Mutational analysis of a minibinder against a Bacillota polymerase beta nucleotidyltransferase domain-containing protein

Target sequence: MQPELNINAVVEYLKEQTDLAAAYLFGSFARSRARRNSDVDIAILFSQPDGDKFARFERRLDLEIALEKVVRRPVQVVDLETASPVLQRQVRKYGILLLEKDHRRRVEFDVRSRRHYFDMQRVYRLRNEAILKTLGD

Starting binder, 64 residues: MALFLALLSRPERRPLRRRTRDAFYAYRQPFRSSGDYSDEAEERYLRARAAYMALSALFDELDQ

The binder's second and third helices lay against a target helix bearing nonpolar Phe54, Phe57, Leu61 and Ile65 among charged Lys53, Glu58, Arg60, Asp62, Glu64 and Glu68. The site extended to target Asp39, Pro74, Val75 and Gln76. All structures and outcomes were predicted rather than measured, and real binding may differ. Each mutant was made from, and compared with, the best design up to that point, termed the parent.

Arg49→Trp replaced a residue of the binder's third helix that rested against target Phe54 and formed a salt bridge with Glu58. The variant was evaluated, and the computed verdict was strongly detrimental. No reliable bound arrangement emerged, possibly because the rigid indole was too bulky for this position.

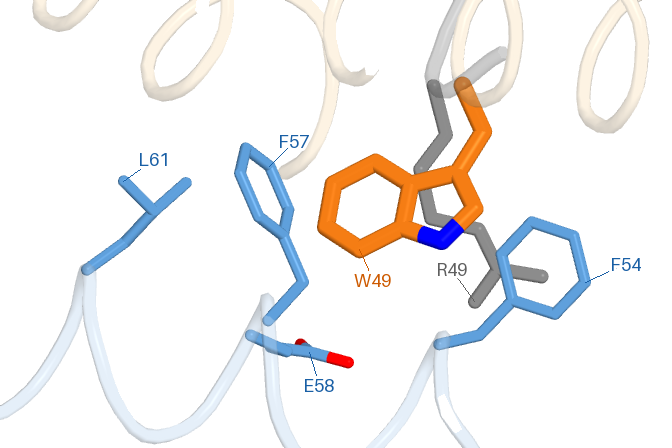
Binder Arg49→Trp, with the old side chain in gray, the new one in orange, and target Phe54, Phe57, Glu58 and Leu61 in blue. Here and below, any dashes link polar atoms that lie close in one sampled model; the description keeps to bonds found in a majority of the models.

Met53→Gln, one turn along, altered a binder residue touching target Phe54 and Phe57. The prediction classified this mutant as affinity-reducing. Glutamine kept both contacts, and binder Gln64 reached target Ser84 and Leu87, but a polar amide probably suited the aromatic rings less than methionine did.

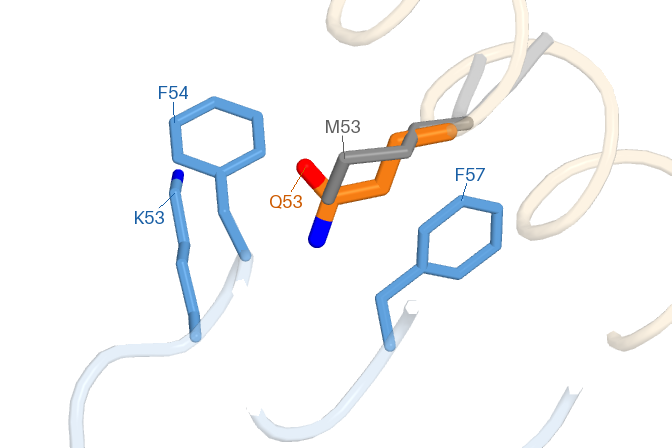
Binder Met53→Gln with target Lys53, Phe54 and Phe57.

Arg21→Phe changed a second-helix residue that lay against target Leu61, paired with Glu64 and Glu68, and hydrogen-bonded to the Val75 backbone. The result was predicted to be a far worse binder. It could not be placed with confidence, plausibly because a phenyl ring supplies neither the charge nor the hydrogen bond.

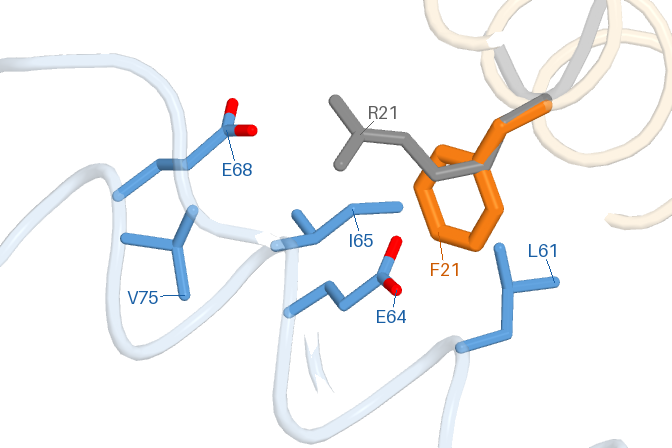
Binder Arg21→Phe, overlaid on the parent's pose, with target Leu61, Glu64, Glu68 and Val75.

Arg14→Met removed a second-helix charge that formed salt bridges with target Asp39 and Asp41. For predicted binding, the mutation was inconsequential, and it was not retained. Methionine only grazed target Asp39 and Gln76, and binder Arg21 lost its hydrogen bond to target Val75. The two salt bridges apparently contributed little.

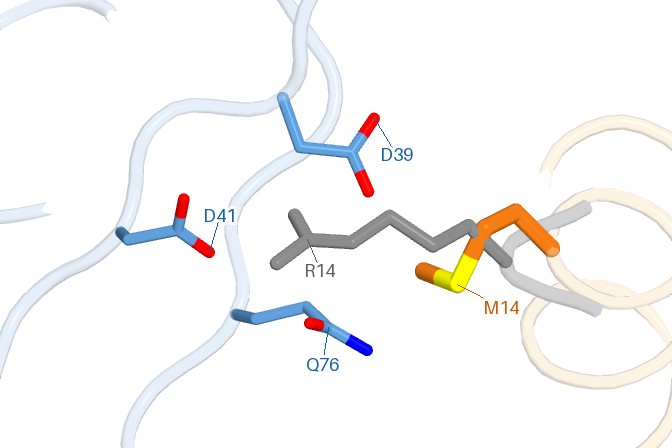
Binder Arg14→Met with target Asp39, Asp41 and Gln76.

Tyr45→Arg replaced a third-helix residue hydrogen-bonded to target Glu58. On evaluation, the computed verdict was detrimental. Although arginine can pair with glutamate, the mutant had no dependable pose, suggesting that charge could not substitute for the shape and hydroxyl placement of tyrosine.

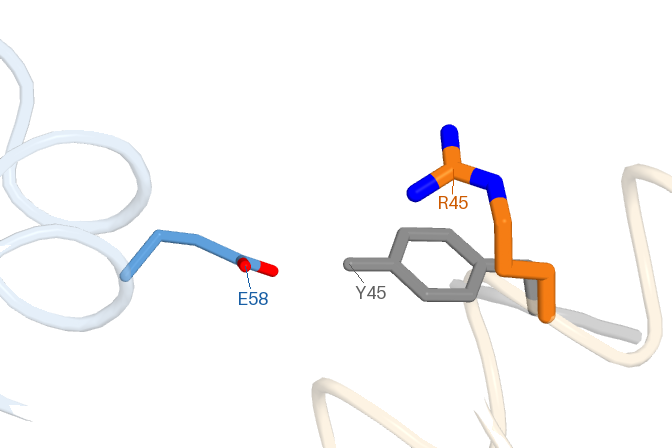
Binder Tyr45→Arg with target Glu58.

Arg21→Leu put an aliphatic side chain where the binder had paired with target Glu64 and Glu68. The mutant was classed as strongly affinity-reducing in the prediction, and its placement was uncertain. Since both leucine and phenylalanine fared badly, the loss of arginine's polar interactions was a likelier cause than ring bulk.

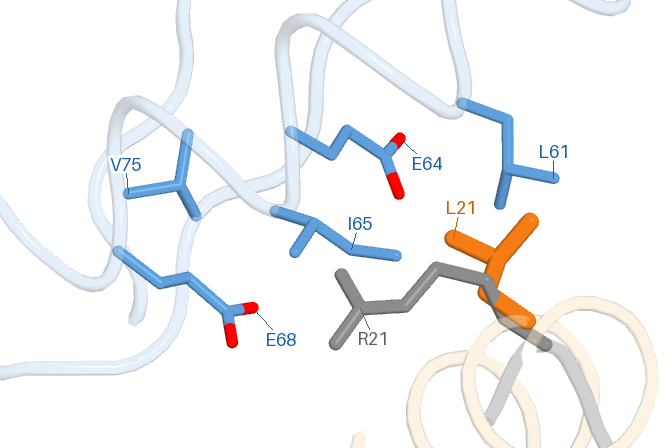
Binder Arg21→Leu, overlaid on the parent's pose, with target Leu61, Glu64, Glu68 and Val75.

Met53→Glu introduced a negative charge where the binder met target Phe54 and Phe57. Modelling indicated a worse binder. Glutamate still touched both rings and added a salt bridge to target Lys53, while binder Gln64 reached target Ser84 and Leu87. However, binder Arg21 lost its bond to target Val75, and binder Tyr25 left target Leu61. As with glutamine, polarity beside the aromatic patch was probably costly.

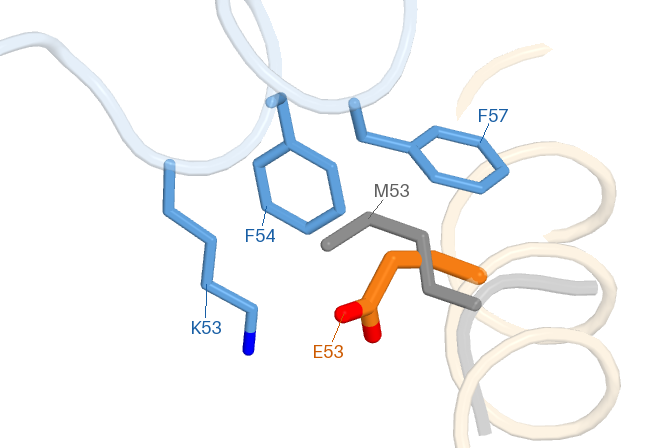
Binder Met53→Glu with target Lys53, Phe54 and Phe57.

Gln64→Val altered the binder's last residue, which lightly brushed target Ser84. For computed binding, the change was immaterial, and the parent was kept. Valine settled against target Val86, but a contact from a presumably mobile terminus seemed to add little.

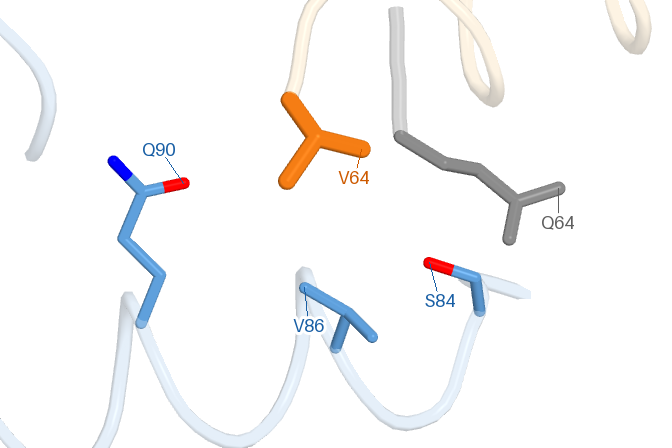
Binder Gln64→Val with target Ser84, Val86 and Gln90.

Arg18→Trp replaced a second-helix residue that paired with target Asp39 and lay against Pro74. Assessment of the variant returned a strongly detrimental prediction. No convincing complex was obtained, and the lost charge, the added bulk or both could have been responsible.

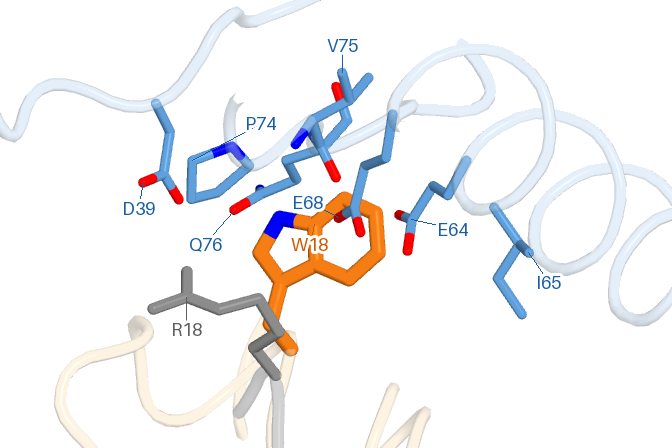
Binder Arg18→Trp, overlaid on the parent's pose, with target residues including Asp39, Glu64, Glu68 and Pro74.

Tyr25→His shrank a second-helix ring that contacted target Leu61 and Ile65. The predicted classification was affinity-enhancing, and this mutant became the parent. Histidine kept the Ile65 contact and binder Arg28 now lay against target Leu61, although binder Arg21 lost its bond to target Val75. The smaller, more polar ring may have fitted better on a nonpolar strip bordered by acids.

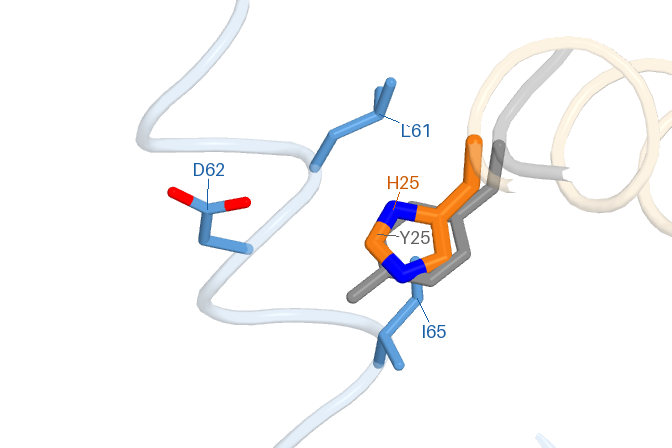
Binder Tyr25→His with target Leu61, Asp62 and Ile65.

Arg49→Leu made a nonpolar residue of the binder arginine that touched target Phe54 and paired with Glu58. It gave a better predicted binder and was carried forward. Leucine contacted target Phe54, Phe57 and Glu58, while Glu58 lost its salt bridges to both this position and binder Arg28. Fuller coverage of the aromatic patch, without tryptophan's bulk, probably outweighed those losses.

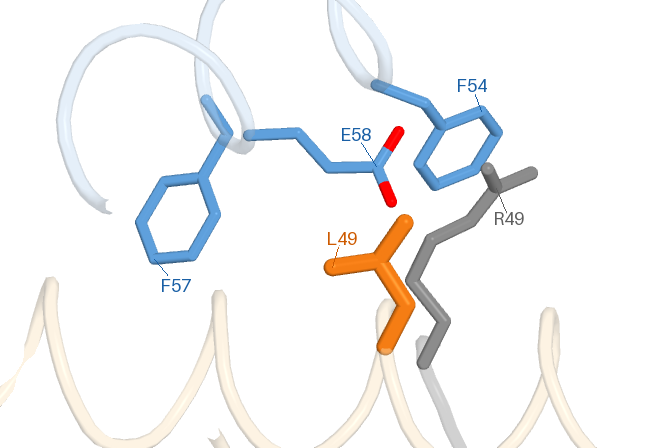
Binder Arg49→Leu with target Phe54, Phe57 and Glu58.

Arg32→Asp reversed a second-helix charge that, in the current parent, formed a salt bridge with target Asp62. For modelled binding, the mutation was very harmful. Aspartate made no lasting target contact, and gains elsewhere, binder Arg14 with target Asp41 and binder Arg21 with target Glu64, did not compensate. Attraction to the acidic surface had probably turned into repulsion.

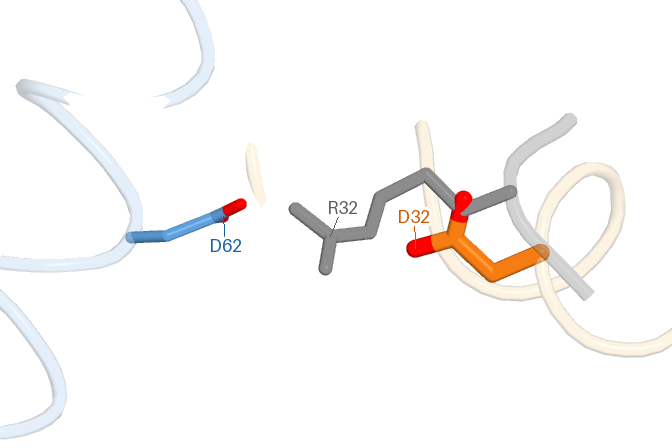
Binder Arg32→Asp with target Asp62.

Asp39→Pro and Ser56→Asp were made together in the binder's third helix, where the former residue had no persistent target contact and the latter touched target Phe57. The computed verdict on the pair was beneficial, and both entered the parent. Binder Pro39 stayed off the interface, whereas Asp56 kept the Phe57 contact and formed a salt bridge with target Arg60. Binder Arg17 also no longer sat near that like charge. Better charge matching was a plausible explanation, but neither mutation was tested alone.

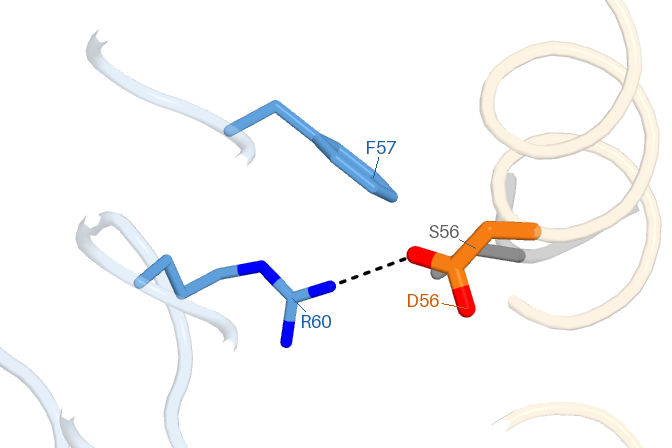
Binder Ser56→Asp with target Phe57 and Arg60.

Ala2→Arg and Phe24→Tyr changed a first-helix residue with no stable target contact and a second-helix residue resting on target Leu61. The double mutant was classified as affinity-neutral by prediction and was not kept. Binder Arg2 remained unengaged. Tyr24 retained the Leu61 contact and packed against and hydrogen-bonded to target Glu58, while binder Tyr45 lost its packing there, so one interaction may simply have replaced another.

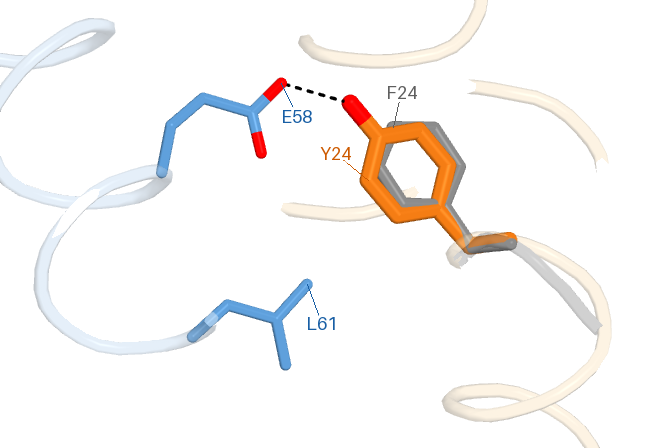
Binder Phe24→Tyr with target Glu58 and Leu61.

Leu49→Val shortened the binder side chain spanning target Phe54, Phe57 and Glu58. This was expected from the model to be a worse binder. Valine reached only Phe54, suggesting that a nonpolar residue here also needed enough length to meet both rings.

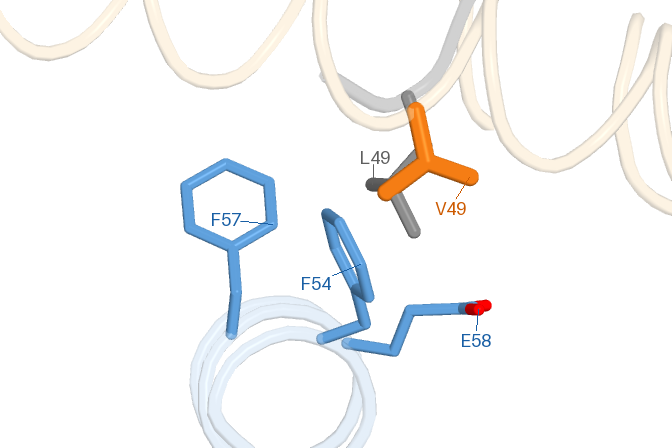
Binder Leu49→Val with target Phe54, Phe57 and Glu58.

Asp56→Trp replaced the binder residue that touched target Phe57 and paired with Arg60. For predicted binding, the mutation was harmful. Tryptophan spread over target Phe57, Arg60, Leu61 and Glu64 but gave up the salt bridge. Binder Arg17 gained contacts with target Glu64 and Gln76, yet again approached Arg60. The wider contact apparently did not offset poorer charge matching.

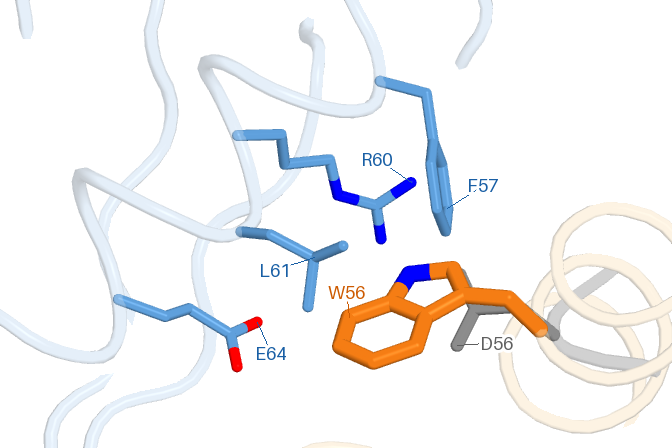
Binder Asp56→Trp with target Phe57, Arg60, Leu61 and Glu64.

Arg14→Thr shortened a binder residue that, in this parent, only leaned on target Asp39. The computed verdict was inconsequential, and the parent stood. Threonine scarcely reached that aspartate, agreeing with the methionine mutant in suggesting a tolerant position.

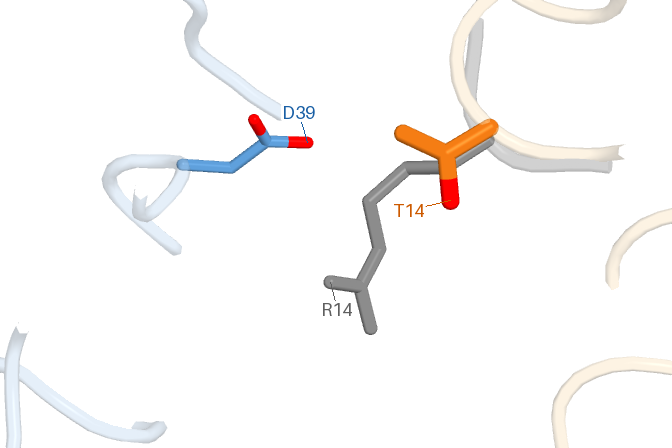
Binder Arg14→Thr with target Asp39.

The best design combined binder mutations Tyr25→His, Asp39→Pro, Arg49→Leu and Ser56→Asp. It had a confidently modelled interface and was predicted to bind far better than the starting design.

Final sequence: MALFLALLSRPERRPLRRRTRDAFHAYRQPFRSSGDYSPEAEERYLRALAAYMALDALFDELDQ

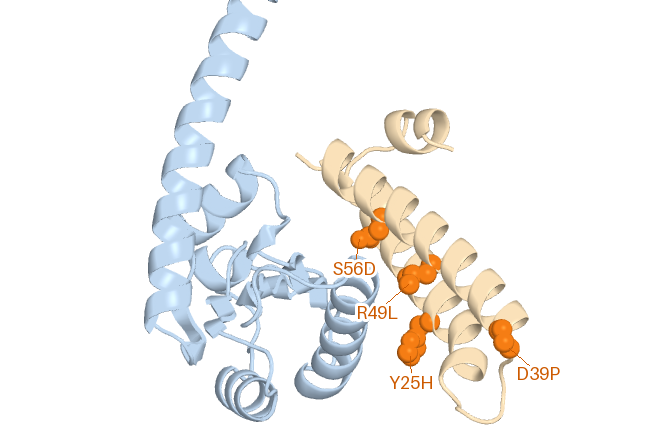
The final complex, with the target in pale blue, the binder in pale orange, and side chains differing from the start as orange spheres.

Overall, the predictions favored nonpolar side chains of moderate size over target Phe54 and Phe57, supplied by binder Leu49 and Met53 and accompanied by the untested Ala50 and Tyr52. Along target Leu61 and Ile65, they favored histidine over tyrosine at binder position 25, beside Phe24. Around this core they favored complementary polar groups: binder Arg21 with target Glu64 and Glu68, Arg32 with target Asp62, Tyr45 with target Glu58, and Asp56, introduced alongside Pro39, with target Arg60. Binder Arg18 was best retained beside target Pro74, whereas binder positions 14 and 64 tolerated the substitutions tried. The changes predicted to be worth avoiding in the binder were tryptophan at 18, 49 or 56, valine at 49, glutamine or glutamate at 53, arginine at 45, nonpolar residues at 21, and a negative charge at 32.